How do you hold on to a patch of protein where aromatic rings and methionines lie among lysines and exposed loop backbone? A binder has to cover the greasy parts while giving the polar groups something in exchange for the water they lose. That is the problem posed by the MmcQ protein of Enterococcus, and our starting point is a 65-residue minibinder that meets it with its third and fourth helices.

Here is the target: MEKAALQSWVKAQFEIEGERVFHKHPEFLVFRHARNQKWFALYMKIPPEKLRLAEDGTFFPKDSLLEIVNVKVNPEEREILTSQTGFYPGYHMNKKYWISLDIHKVQEPLLKDLIQESYLMTL

And here is the starting binder: MSKKEEIALELYDLLKKDKKAKEAQKEAKKAYENGQYIKVMEVYQAFMEDQGENPDFLAKLIFEL

Predicted complex (target, then binder):
């Protein structure tokens, strides 16, 4: 799923726009509830080595960036989810409740379902 | 002491005082002793979420360190 399509879908579905809140990472977007300010998704561009992907034999071009979104998940489902291609332990968030999703590898219906579940879990 | 280490120590000390934090104390101790200060902060985040608290400020702090 492309970044622009993701932003449009979140806005249409939840009436939430991504916010730029990081000095060191102006391109990152936080999606958070208006009522309680809890984060339900975090969009990032990061080097693949931040997720330790280059060591599994997968080729990543030098200077490539992965586009990922962090979402909150049920801890009982976390290990099963992170066993799949494009699913990783949550980058720089607690890995008990958060996973990272490659928005270009995860199937769009599943990506949308997981974002919606995160939204409902953070109410 | 680095800023990461200072924050990790403060959070580990808070976990040591909390009767509900036994598993988090064990994880934080192991991480702190191994110099994994970001991991200590993530352990504290998970403990806050277990208690129904909002840890997003720690996530923001980690991304800015």
């Amino acid at each position: 799923m492309e970044k622009a399509a993701l932003q449009s879908w979140v806005k249409a579905q939840f009436e939430i726009e991504g916010e730029r809140v990081f000095h060191k990472h102006p391109e990152f977007l936080v999606f958070r509830h208006a009522r309680n300010q809890k984060w339900f998704a975090l969009y990032m561009k990061i080097p693949p080595e931040k997720l330790r992907l280059a060591e599994d034999g997968t080729f990543f071009p030098k200077d490539s960036l992965l586009e990922i979104v962090n979402v909150k998940v049920n801890p009982e489902e976390r290990e099963i989810l992170t066993s799949q291609t494009g699913f990783y332990p949550g980058y720089h968030m607690n890995k008990k409740y958060w996973i990272s999703l490659d928005i270009h590898k995860v199937q769009e219906p599943l990506l949308k379902d997981l974002i919606q579940e995160s939204y409902l879990m953070t109410l | 002491m680095s800023k990461k280490e200072e924050i990790a120590l403060e959070l580990y000390d808070l976990l040591k005082k909390d009767k509900k934090a036994k598993e988090a104390q064990k994880e934080a101790k192991k991480a702190y002793e191994n110099g994994q200060y970001i991991k200590v902060m993530e352990v504290y985040q998970a403990f806050m979420e277990d208690q129904g608290e909002n840890p997003d400020f720690l996530a923001k702090l980690i991304f800015e360190l």

Every structure you will hear about is modelled, and every effect is computed from the modelled interface rather than measured. Each design is compared with the best so far, which I call the reference. Swaps are always in the binder.

We begin in helix 4 with Asp56 to Val, a far poorer predicted binder. The aspartate lies against the target's Trp39 and hydrogen-bonds to its backbone. Valine cannot make that bond, which may be why this design finds no reliable placement.

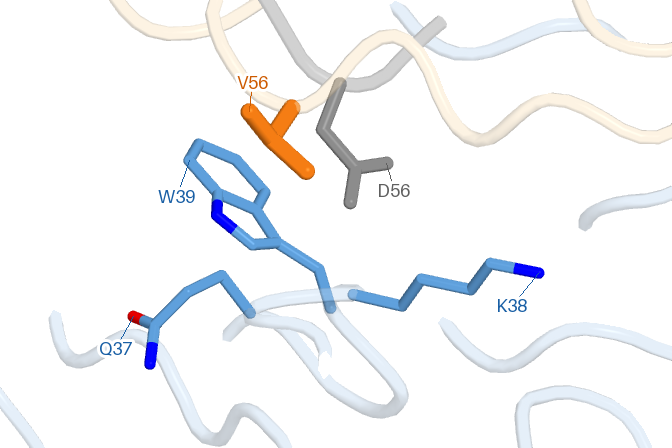
Asp56 to Val near the target's Gln37, Lys38 and Trp39, with the old side chain gray, the new one orange and target residues blue. Dashes in these pictures mark polar contacts in a single prediction; the text counts only contacts that most of the models share.

With Ala59 to Trp, predicted binding is much weaker. Both side chains touch the target's Trp39 and Met93, so the large ring gains no new partner, while the binder's Phe63 loses the target's Phe28. I suspect an indole is too bulky here.

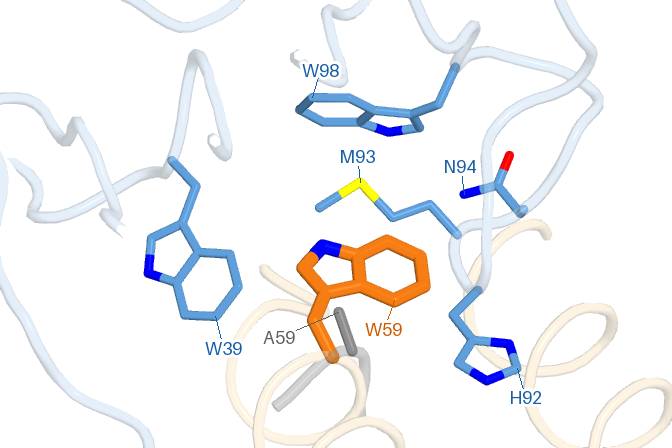
Ala59 to Trp beside the target's Trp39, His92, Met93 and Asn94.

Glu64 to Asp comes out behind in the prediction. The shorter acid still touches the target's Phe22 and His23 and bonds to the backbone of His23 and Lys24. But its own backbone loses a hydrogen bond to Lys24, and helix 3 sheds contacts with the target's Asn94 and Lys96. Perhaps the shorter reach shifts the whole binder.

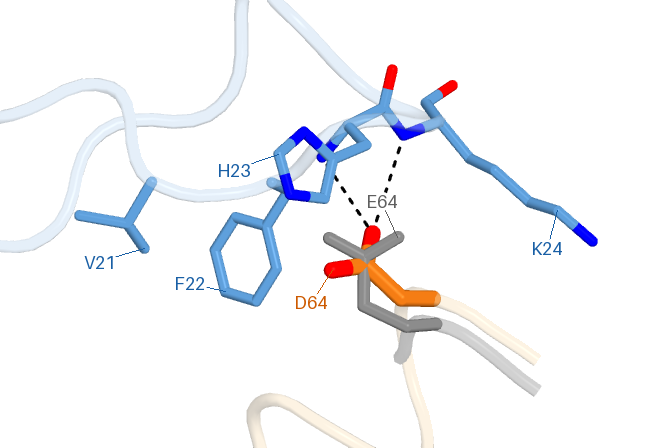
Glu64 to Asp along the target's Val21 to Lys24.

Over in helix 3, Glu42 to Tyr leaves predicted binding far weaker. The ring keeps the target's Met93 and Asn94 and adds His92, but the salt bridge to Lys95 goes, and helix 4 loses hydrogen bonds to Lys24 and His25. Extra surface apparently does not repay those losses.

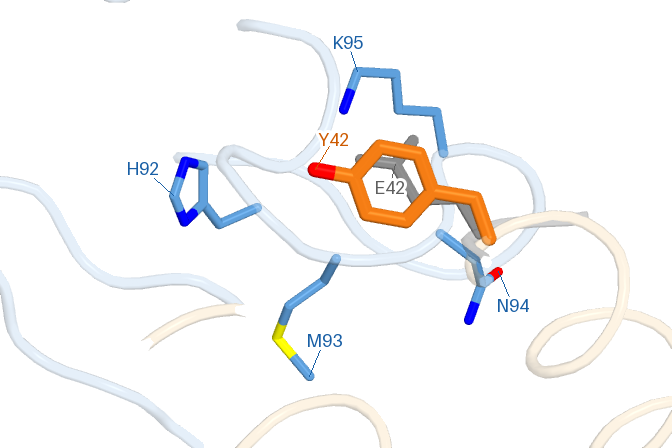
Glu42 to Tyr beside the target's His92 to Lys95.

Ile38 to Glu together with Leu65 to Tyr falls far behind in the prediction. In the reference, Ile38 only grazes the target's His92, and Leu65 bonds to Lys24 through its backbone. The new design has no dependable pose, and we cannot say which swap is responsible.

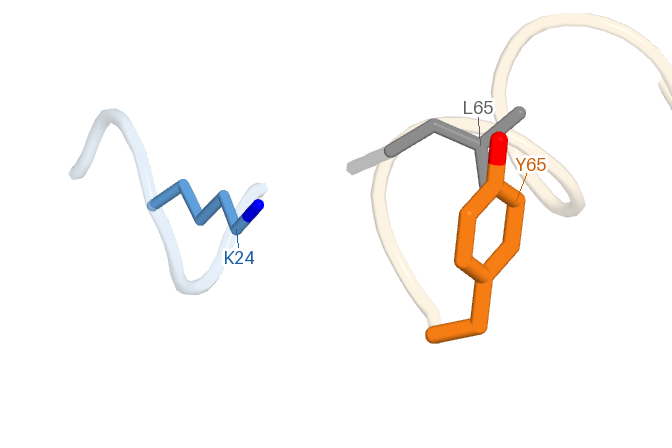
Leu65 to Tyr near the target's Lys24, with the variant laid onto the reference pose.

Glu49 to Ser makes a much poorer predicted binder. This glutamate forms a salt bridge with the target's Lys72, hydrogen-bonds to Asn94 and Trp98, and rests on Tyr97. Serine is short and neutral, so it probably cannot sustain that network, and the model no longer settles on a complex.

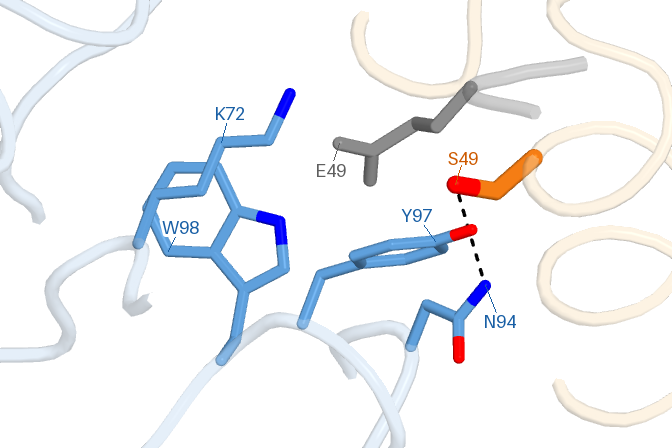
Glu49 to Ser among the target's Lys72, Asn94, Tyr97 and Trp98.

For Phe63 to Gln, predicted binding is again far weaker. The phenyl ring nestles among the target's Phe22, Phe28, Leu42, Met44, Tyr91 and His92, a largely hydrophobic pocket. A flexible, polar amide is presumably a poor filling, and no convincing pose emerges.

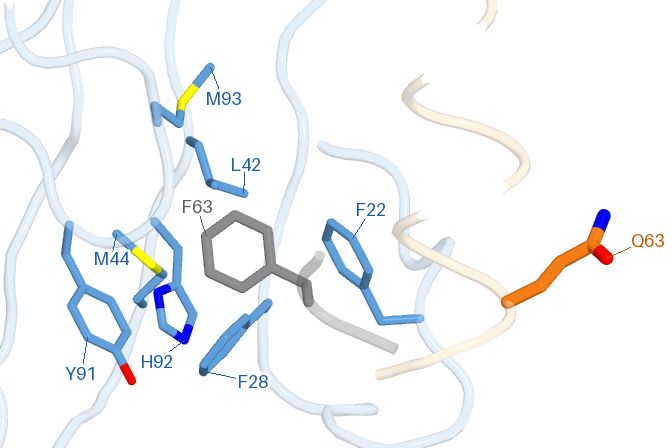
Phe63 to Gln, overlaid on the reference pose, among target residues including Phe22, Phe28, Leu42 and Met44.

Ala59 to Gly comes out far behind in the prediction. Without the methyl group, contact with the target's Met93 disappears and Trp39 is only brushed. Glycine also tends to loosen helices, so both packing and shape may suffer.

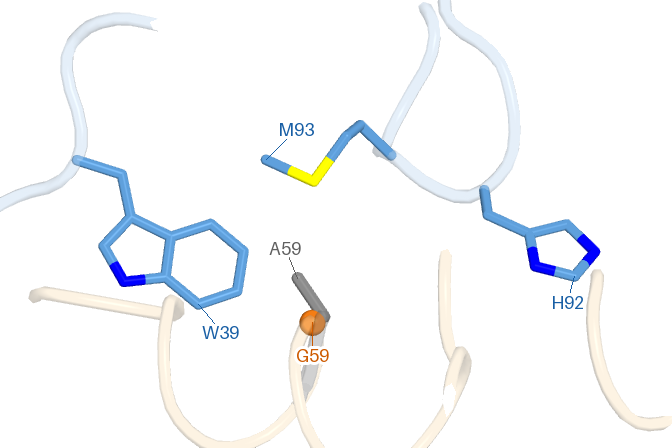
Ala59 to Gly beside the target's Trp39, His92 and Met93.

Pair Glu42 to Asp with Glu64 to Ser, and we get a far poorer predicted binder. The first shortens the acid that reaches the target's Lys95; the second removes the carboxylate facing the backbone of His23 and Lys24. With no trustworthy pose, their effects cannot be separated.

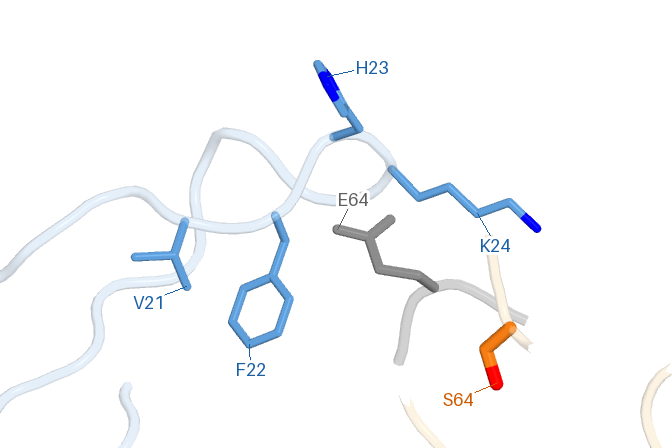
Glu64 to Ser, superimposed on the reference pose, along the target's Val21 to Lys24.

Gln45 to Lys makes predicted binding much weaker. Glutamine lies against the target's Asn94 and hydrogen-bonds to its backbone. Lysine trades that amide for a positive charge facing a lysine-rich loop, a plausible reason why the docking becomes uncertain.

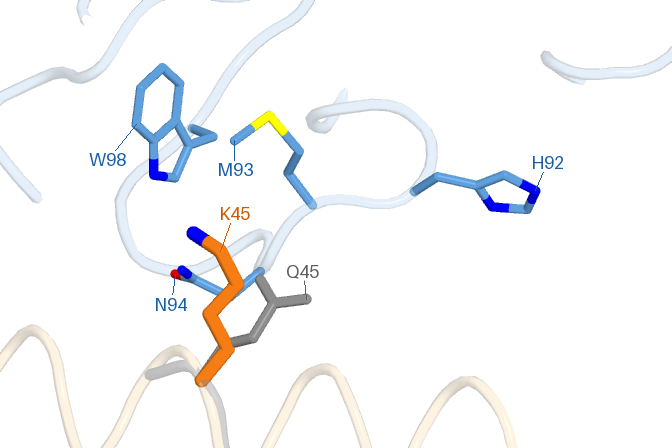
Gln45 to Lys, placed on the reference pose, near the target's His92, Met93, Asn94 and Trp98.

Ile62 to Asn also finishes far behind in the prediction. Isoleucine leans on the target's His92, and the variant has no well-defined placement. That contact alone hardly explains so large an effect; asparagine may also weaken the helix just before the binder's Phe63.

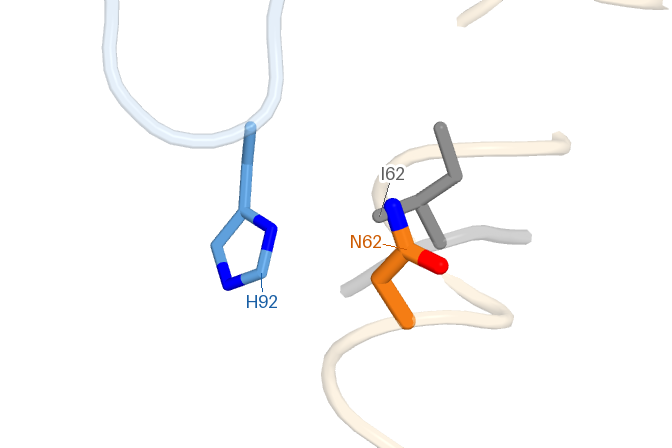
Ile62 to Asn beside the target's His92.

With Asp50 to Met, predicted binding is about the same. The salt bridge to the target's Lys96 and the hydrogen bond to Tyr97 both vanish, and methionine merely skims Tyr97. Evidently a salt bridge can be dispensable, perhaps when water competes well for it. We keep the aspartate.

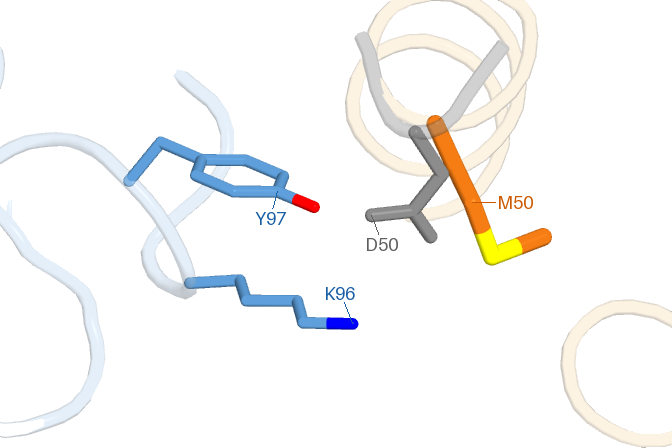
Asp50 to Met near the target's Lys96 and Tyr97.

Phe57 to Pro together with Lys60 to His gives a better predicted binder. Position 57 has no lasting target contact before or after. Histidine keeps lysine's contacts with the target's Phe22 and Trp39, and also touches Val21 and hydrogen-bonds to its backbone. Elsewhere, the binder's Phe63 reaches Met93, and Gln45 adds a bond to Asn94. It is tempting to credit histidine, but proline could be reshaping the helix, and neither is tested alone. Both enter the reference.

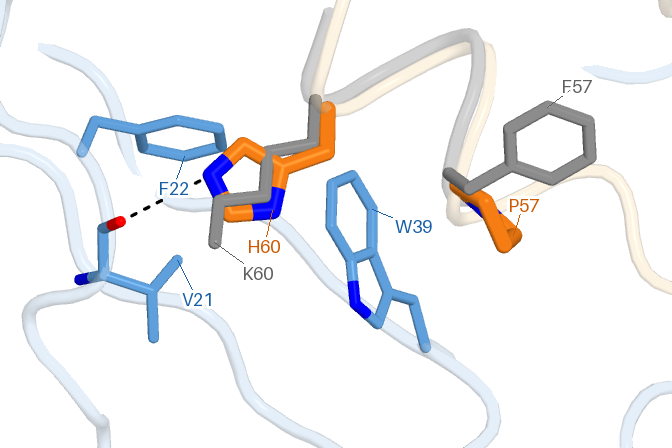
Lys60 to His and Phe57 to Pro, with the target's Val21, Phe22 and Trp39.

On this new reference, Ala59 to Ile comes out level in the prediction. Alanine now touches only the target's Trp39; isoleucine reaches Met93 too, though the binder's Phe63 gives up that contact. Recalling glycine and tryptophan, I infer that this spot suits a small or medium aliphatic group. Alanine stays.

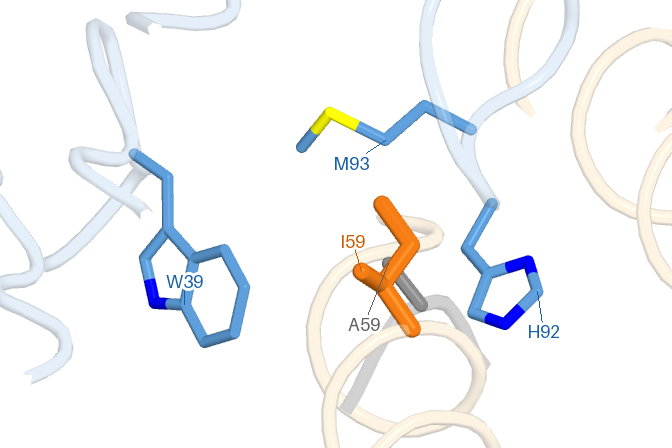
Ala59 to Ile beside the target's Trp39, His92 and Met93.

With the binder's Lys39 to Leu, predicted binding is stronger. Neither side chain holds a steady contact with the target, so the effect is probably indirect, perhaps through a firmer helix 3 or less positive charge. The binder's Glu42 and Gln45 gain hydrogen bonds to the backbone of the target's His92, while Gln45 drops a bond to Asn94 and Asp50 eases off the Tyr97 ring. This design becomes the reference.

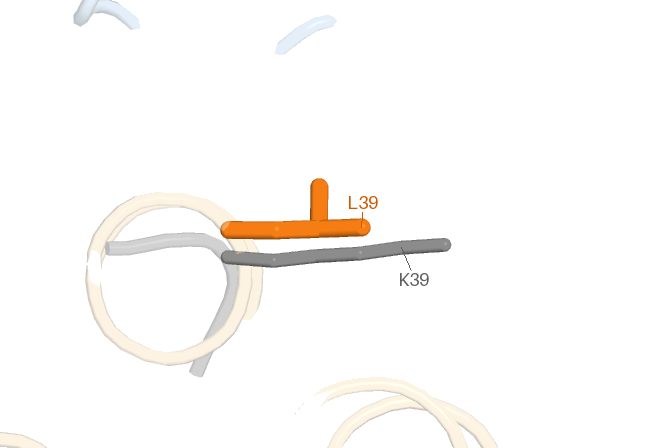
Lys39 to Leu, with no target residue close enough to draw.

Phe63 to Tyr is a far poorer predicted binder. The added hydroxyl hydrogen-bonds to the backbone of the target's Tyr91 and His92, but the ring loses its packing against Phe28 and Tyr91, and the backbone bond to His25 goes. As with glutamine, a polar group seems to suit this pocket badly, even when it finds partners.

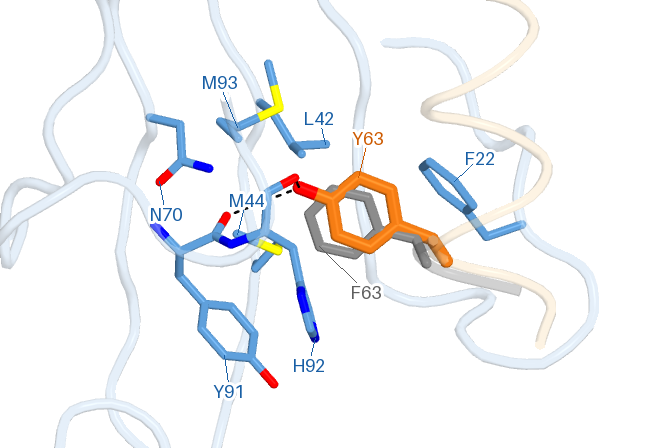
Phe63 to Tyr among target residues including Phe22, Leu42, Met44, Tyr91 and His92.

The best design therefore carries Lys39 to Leu, Phe57 to Pro and Lys60 to His. It is a far better predicted binder than the start, with a confidently modelled interface.

Here is its sequence: MSKKEEIALELYDLLKKDKKAKEAQKEAKKAYENGQYILVMEVYQAFMEDQGENPDPLAHLIFEL

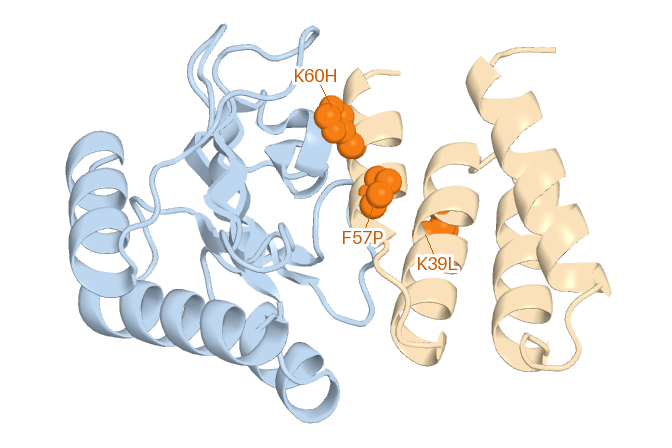
The final complex, with the target pale blue, the binder pale orange and the changed side chains as orange spheres.

So what does this target want? On helix 4, the predictions favor a plain phenyl ring at 63 in the hydrophobic pocket, flanked by isoleucine at 62 and alanine or isoleucine at 59. They favor Asp56 and Glu64, acids that reach the target's loop backbone, and His60 in company with Pro57. On helix 3, they favor Glu42 and Glu49 facing the target's Lys95 and Lys72, a neutral amide at 45, and leucine over lysine at 39, while position 50 can spare its charge. They argue against polar groups at 62 or 63, glycine or tryptophan at 59, lysine at 45, and shortening or neutralizing the acids that anchor the interface.